The difficulty with this site is that its greasy surface is mixed in with charges of both signs. Two tyrosines and an isoleucine share it with arginines and several carboxylates, so a binder has to cover nonpolar groups while leaving each nearby charge either a partner or access to water. The target was a CDI immunity protein domain-containing protein from Bacillota, and the binder was a 64-residue minibinder with two helices.

Target sequence: MNKYKEFIKTMKREHLNNAAVIDVLNIYVNGHNFVKRLEDFNNKKGERREYNGVIYSDEYEKDDESYFGQNKVLFYSGDSDDDCDIVSYSELYQYLRAACKFYIEKNFEKKEIIEELLMKLKNTYAY

Starting binder: QDVELSADDLATIARLQRIRGERMAEIVRRGKSEADVRRDLDDTQEQLEDDVMAVKLRAERAQQ

Backbone model:
């Protein structure tokens, strides 16, 4: 629990307040496969699990009732439609940058690969 | 400090554990190489651990 609380405090310090985004990224950054998670983000590859997930709006047609805006990403953590956050690509990049910084502080040997992936993510999401 | 889990939270965890058991049985039944089976079982266990942690983080947030 302590490493998960540390991430939450880091997000608050960065003024990043989307609860579902923080929950999902907390799992990813403290998990075994954060590098793979970043590769998935760079490919705009979401994941729907039973309890949490990441959904890209571009999987829906613009006239689809489920469409939630151009260049938007939905994070969910919970069983309810209210347990989700929709963020822009720019907002997502801010979260990913903060998560990468947190990860590097705890996994300094991975610094070079994480910084390389973050540069790719900047190109993917900053515009 | 551990978060208090509701009856609904515990039911969700039990459902996730059942889904894991079903997925693991399928992985073993498909009969791939020993290395592939081991990797797939490890991945499935990690996914369950992540999902259970997500339930706990949400429960903690709800109590804030």
């Amino acid at each position: 629990m302590n490493k998960y609380k540390e991430f939450i405090k880091t997000m608050k310090r960065e003024h990043l307040n989307n609860a579902a985004v923080i929950d999902v990224l907390n799992i990813y950054v403290n998990g075994h496969n954060f590098v793979k998670r970043l590769e998935d983000f760079n490919n705009k590859k979401g994941e729907r699990r039973e309890y949490n997930g990441v959904i890209y709006s571009d999987e829906y047609e613009k006239d689809d009732e489920s469409y939630f805006g151009q260049n938007k990403v939905l994070f969910y953590s919970g069983d309810s439609d209210d347990d989700c956050d929709i963020v822009s690509y720019s907002e997502l990049y801010q979260y990913l940058r903060a998560a990468c910084k947190f990860y590097i502080e705890k996994n300094f040997e991975k610094k070079e690969i994480i910084e390389e992936l973050l540069m790719k993510l900047k190109n993917t999401y900053a515009y | 400090q551990d978060v208090e889990l509701s009856a609904d939270d515990l039911a969700t965890i039990a459902r996730l554990q059942r889904i894991r058991g079903e997925r693991m049985a399928e992985i073993v039944r498909r009969g791939k190489s020993e290395a592939d089976v081991r990797r797939d079982l490890d991945d499935t266990q990690e996914q369950l651990e992540d999902d259970v942690m997500a339930v706990k983080l949400r429960a903690e947030r709800a109590q804030q």

No experiments stand behind the structures or binding calls here; all of them are computed predictions.

As a result of Gln1Met, predicted affinity held about level. Gln1, in the binder's N-terminal loop, had only grazed target Lys5, whereas methionine lay against target Tyr4. Elsewhere, binder Arg15 and Arg58 lost their packing against target Glu50 and Asp83, respectively. The starting design was kept.

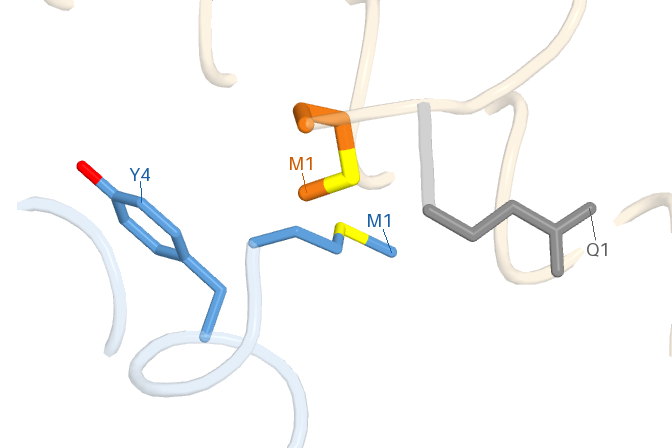
Gln1Met with the old binder laid onto the new pose, showing the old side chain in gray, the new one in orange, and target Met1 and Tyr4 in blue. Each close-up shows one of several predicted models, with close polar atoms joined by dashes; the discussion ignores those that don't recur across predictions.

For the Gln1Leu mutant, modelled binding improved. Leucine rested against both Tyr4 and Lys5 of the target, while binder Asp51 gained a hydrogen bond to target Asn52 and binder Leu57 reached target Asp23. The same two arginine packing contacts were lost as with methionine, so the advantage plausibly came from the branched side chain's fit and the added contacts. This became the best design so far.

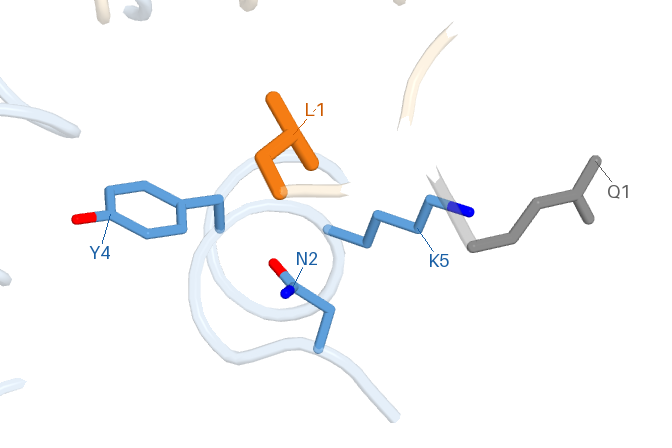
Gln1Leu beside target Asn2, Tyr4 and Lys5, with the old binder laid onto the new pose.

Compared with that design, Arg23Lys came out equivalent in the prediction. Both side chains formed a salt bridge from helix 1 to target Glu50, so either cation apparently served. Arg23 stayed.

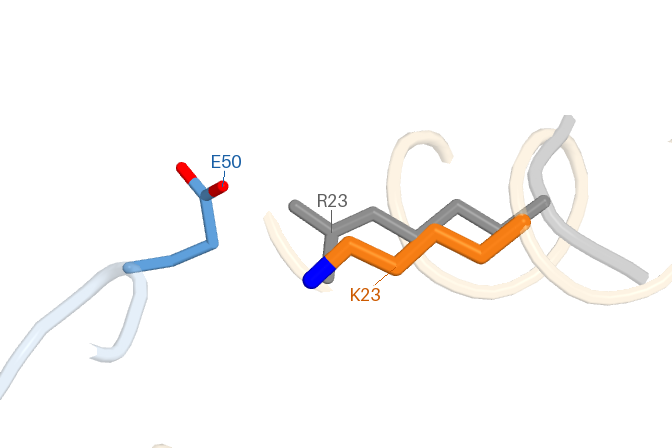
Arg23Lys beside target Glu50.

The next mutation was Arg58Lys, and the computed call was improved binding. From helix 2, arginine had hydrogen-bonded to and leaned on target Tyr51 while pairing with target Asp83. Lysine kept only the salt bridge. The contacts alone did not explain the gain, though a slimmer cation may have been easier to accommodate. Lys58 was carried forward.

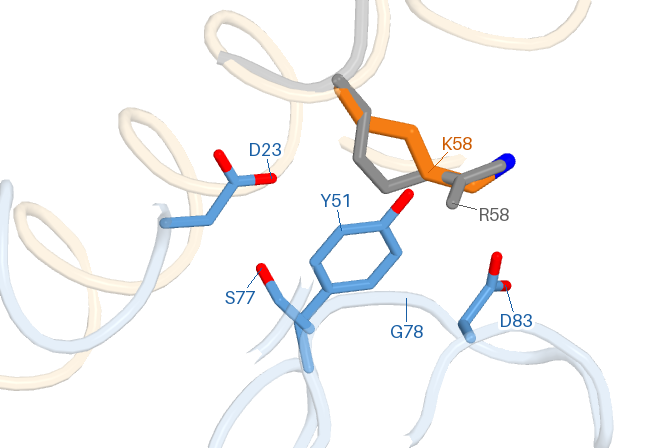
Arg58Lys among target Asp23, Tyr51, Ser77, Gly78 and Asp83.

Carrying Met53Leu, the binder was predicted to be about as good as the best design so far. Leucine covered target Tyr4 and Ile27 from helix 2 just as methionine had, which suggested that aliphatic side chains of this size were interchangeable there. Met53 was retained.

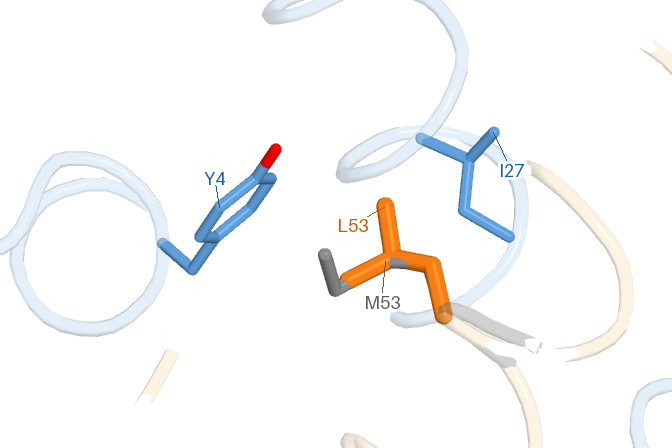
Met53Leu beside target Tyr4 and Ile27.

With Ala54Tyr, predicted affinity decreased. This helix 2 alanine had sat against target Tyr51, and tyrosine additionally touched target Asp23, Val24, Ile27 and Asn52. However, binder Asp50 lost its salt bridge to target Arg37, and binder Asp51 lost both its packing against target Tyr51 and its hydrogen bond to that residue's backbone. The ring probably made room for itself at its neighbours' expense, and alanine stayed.

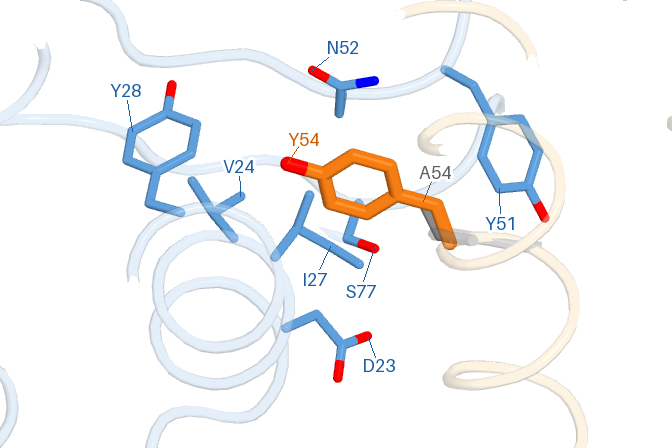
Ala54Tyr among target Asp23, Val24, Ile27, Tyr28, Tyr51, Asn52 and Ser77.

For the Val55Asn mutant, modelled binding deteriorated sharply. Valine had given target Tyr51 a nonpolar surface on helix 2. The mutant could not be placed reliably on the target, so there were no new contacts to interpret. An amide of similar size is costlier to remove from water, which may have been the trouble. The mutation was dropped.

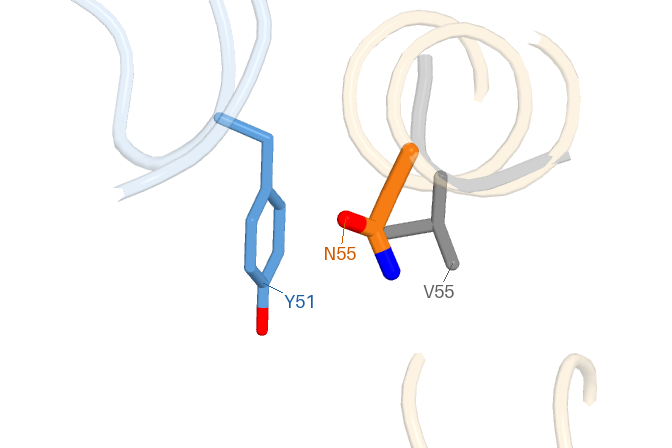
Val55Asn with target Tyr51.

Set against the best design so far, Arg61Tyr was computed to be far worse. Near the end of helix 2, arginine had touched target Ala19 and formed a salt bridge with target Asp23. No trustworthy bound arrangement emerged with tyrosine. Losing the charge was a likely cause, although the rigid ring could also have fitted poorly. Arg61 remained.

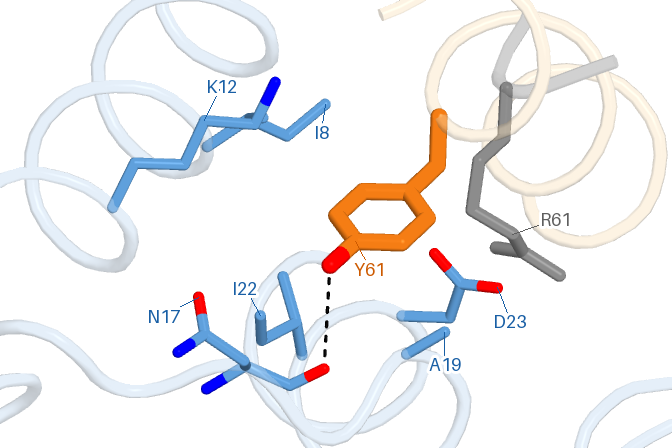
Arg61Tyr with target Ile8, Lys12, Asn17, Ala19, Ile22 and Asp23.

For Arg20Tyr, the prediction was improved binding. Arginine at this helix 1 position had made no lasting contact with the target, whereas tyrosine settled against target Glu50. A glutamate has methylene groups as well as a charge, and the flat ring presumably made use of that surface. This mutant became the best design so far.

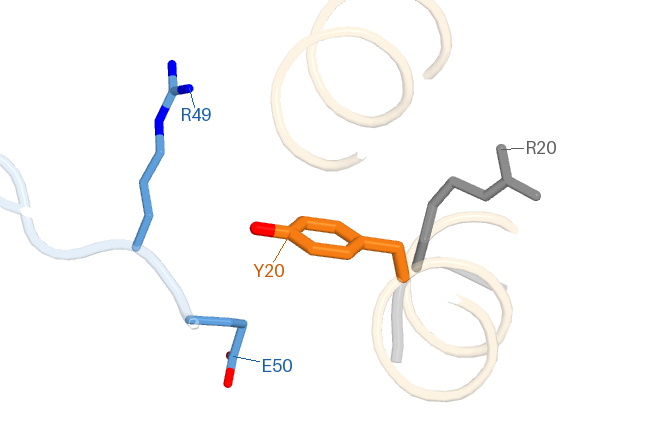
Arg20Tyr beside target Arg49 and Glu50.

With Gln47Ala added, the design was expected to bind more strongly. Glutamine and alanine both contacted target Arg49 from helix 2, but the surroundings changed. Binder Tyr20 and Asp51 each gained a hydrogen bond to the backbone of target Glu50, and Asp51 also packed against that residue. The smaller side chain may have let the target loop sit closer, and alanine also favors a helix. The mutation was kept.

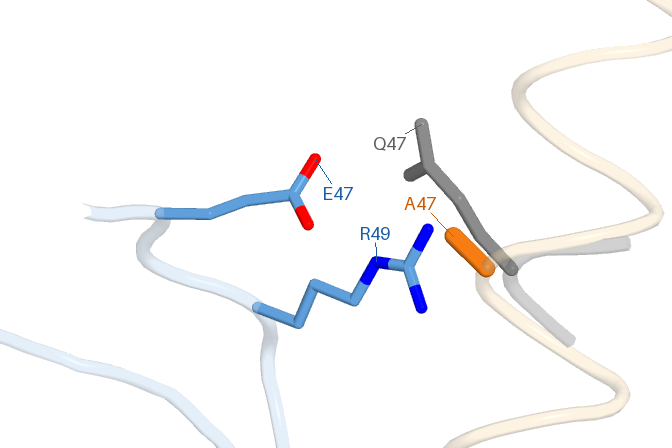
Gln47Ala beside target Glu47 and Arg49.

After Glu26Gln, predicted affinity held. Neither residue at this helix 1 position engaged the target consistently, so removing the charge apparently mattered little. Glu26 stayed.

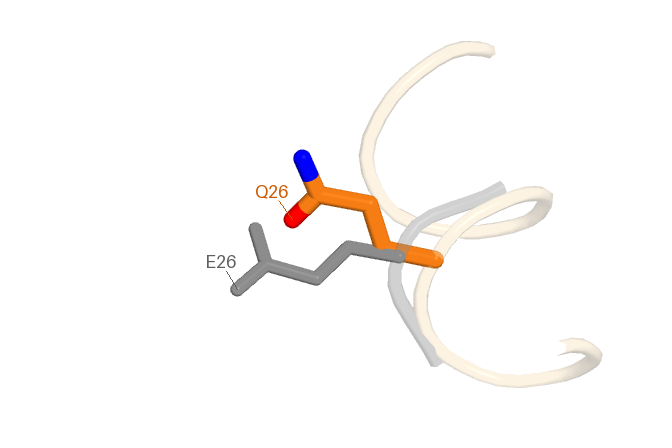
Glu26Gln, with no target residue close enough to draw.

For the Met53Phe mutant, binding was predicted to deteriorate. Methionine had spanned target Tyr4 and Ile27, but phenylalanine touched only Tyr4. Binder Leu57 also lost target Ile27, and binder Leu1 came away from target Tyr4 and Lys5. Since leucine had been tolerated at position 53, the ring's bulk or shape was the likely problem. It was not carried forward.

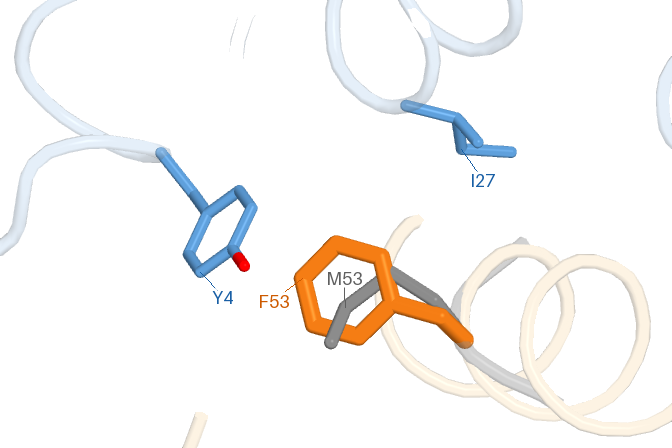
Met53Phe beside target Tyr4 and Ile27.

Relative to the best design so far, Leu16Lys came out far worse in the calculation. Leucine on helix 1 had by then been resting on target Tyr51. Lysine kept that contact and added a salt bridge to target Glu50, while binder Glu49 gained a hydrogen bond to target His32. In exchange, binder Arg15 lost its salt bridge to target Asp79, binder Ile19 came off target Glu50, and binder Tyr20 lost its hydrogen bond to the Glu50 backbone. The new ion pair seemed to disturb more than it supplied, and Leu16 was retained.

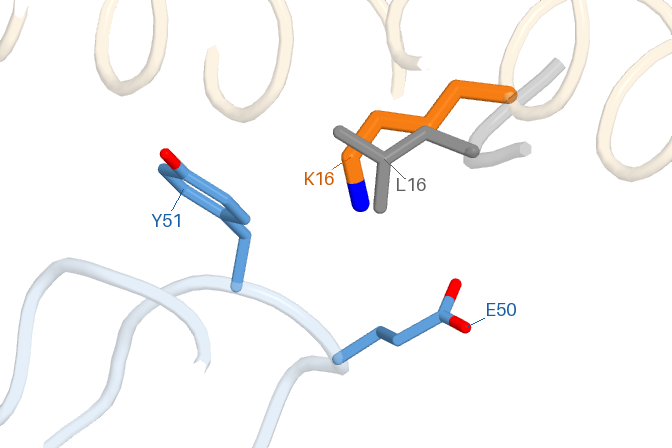
Leu16Lys beside target Glu50 and Tyr51.

The computed call on Asp51Thr was weakened binding. From helix 2, aspartate had hydrogen-bonded to the backbone of target Glu50, Tyr51 and Asn52, as well as to the Asn52 side chain. Threonine merely touched Tyr51. Binder Tyr20 switched from the backbone of target Glu50 to its side chain, and other packing contacts were traded nearby. A carboxylate can accept hydrogen bonds from several backbone amides at once, which a lone hydroxyl probably could not match. Asp51 stayed.

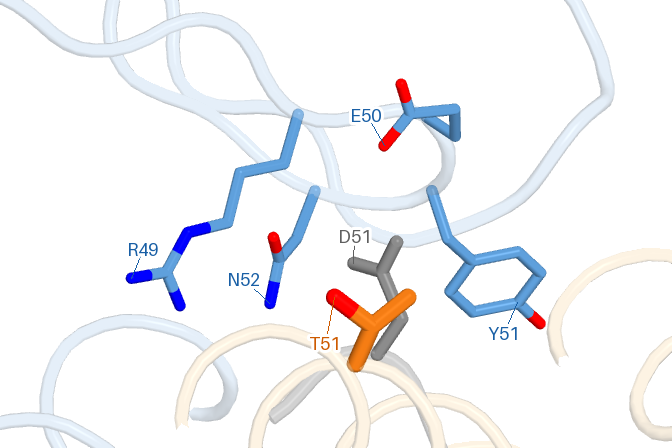
Asp51Thr beside target Arg49, Glu50, Tyr51 and Asn52.

Carrying Arg23Tyr, the binder was predicted to be little different. Tyrosine preserved the packing against target Glu50 and replaced the salt bridge with a hydrogen bond. Together with the lysine mutant, this suggested that Glu50 accepted either a charged or a neutral donor here. The design kept arginine.

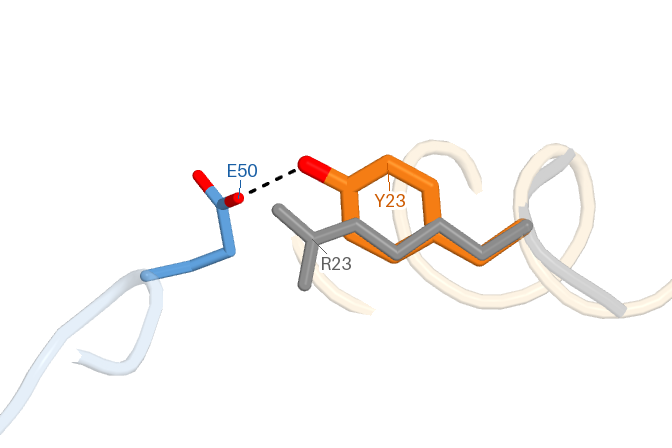
Arg23Tyr beside target Glu50.

With Ala25Glu, modelled affinity stayed about the same. This helix 1 position had no persistent target contact before or after, so the added charge presumably sat in solvent. The mutation was not adopted.

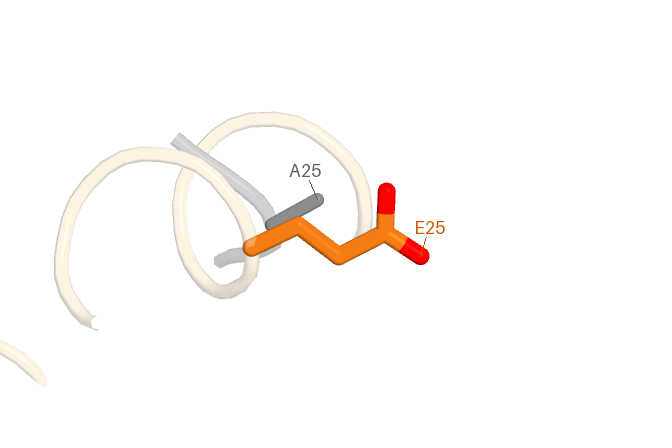
Ala25Glu, with no target residue near enough to show.

For the Gln45Leu mutant, predicted binding persisted essentially unchanged. Neither side chain held a contact with the target from this spot on helix 2, so the added hydrophobic surface seemingly had nothing to cover. Gln45 remained.

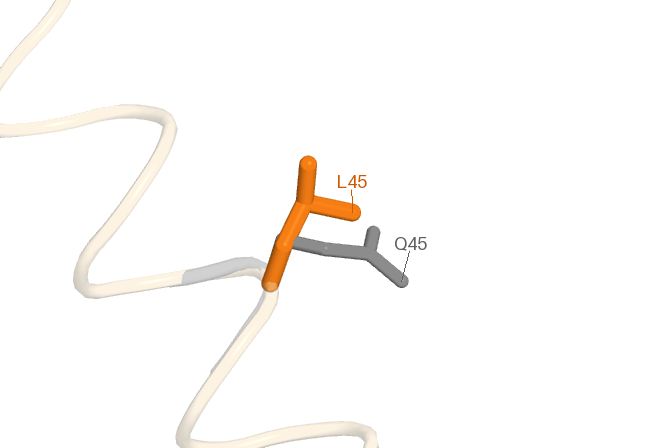
Gln45Leu, with no target residue within drawing range.

The best design overall combined Gln1Leu, Arg20Tyr, Gln47Ala and Arg58Lys. It was predicted to bind far better than the start, and its interface was modelled with confidence.

Final binder: LDVELSADDLATIARLQRIYGERMAEIVRRGKSEADVRRDLDDTQEALEDDVMAVKLKAERAQQ

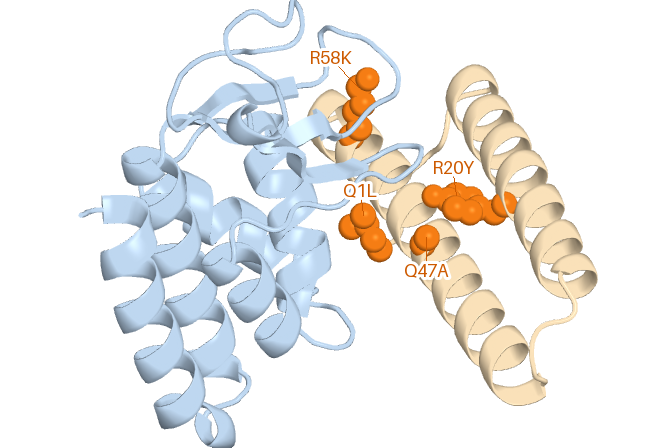
The final complex, with the target in pale blue, the binder in pale orange, and the side chains that differ from the start as orange spheres.

Taken together, the predictions favored a close fit to the target loop from Arg49 to Tyr51. On the binder, that meant a carboxylate at 51 for the loop's backbone, nonpolar Leu16 and Val55 against target Tyr51, tyrosine at 20 against target Glu50, and small residues at 47 and 54. For the helical patch around target Tyr4 and Ile27, they favored aliphatic side chains: leucine at 1 and methionine or leucine at 53, alongside the untested Leu57.

Among the binder's charges, they favored Arg61 for target Asp23 and lysine over arginine at 58 for target Asp83. Binder Asp50 paired with target Arg37 and Arg49, Arg15 with target Asp79, and Glu60 with target Lys5, though none of those three was varied. Position 23 accepted several donors, and the mutations at 25, 26 and 45 made little difference. The changes to avoid, by these predictions, were aromatic rings at 53, 54 or 61, polar or charged replacements at 16 and 55, and loss of the carboxylate at 51.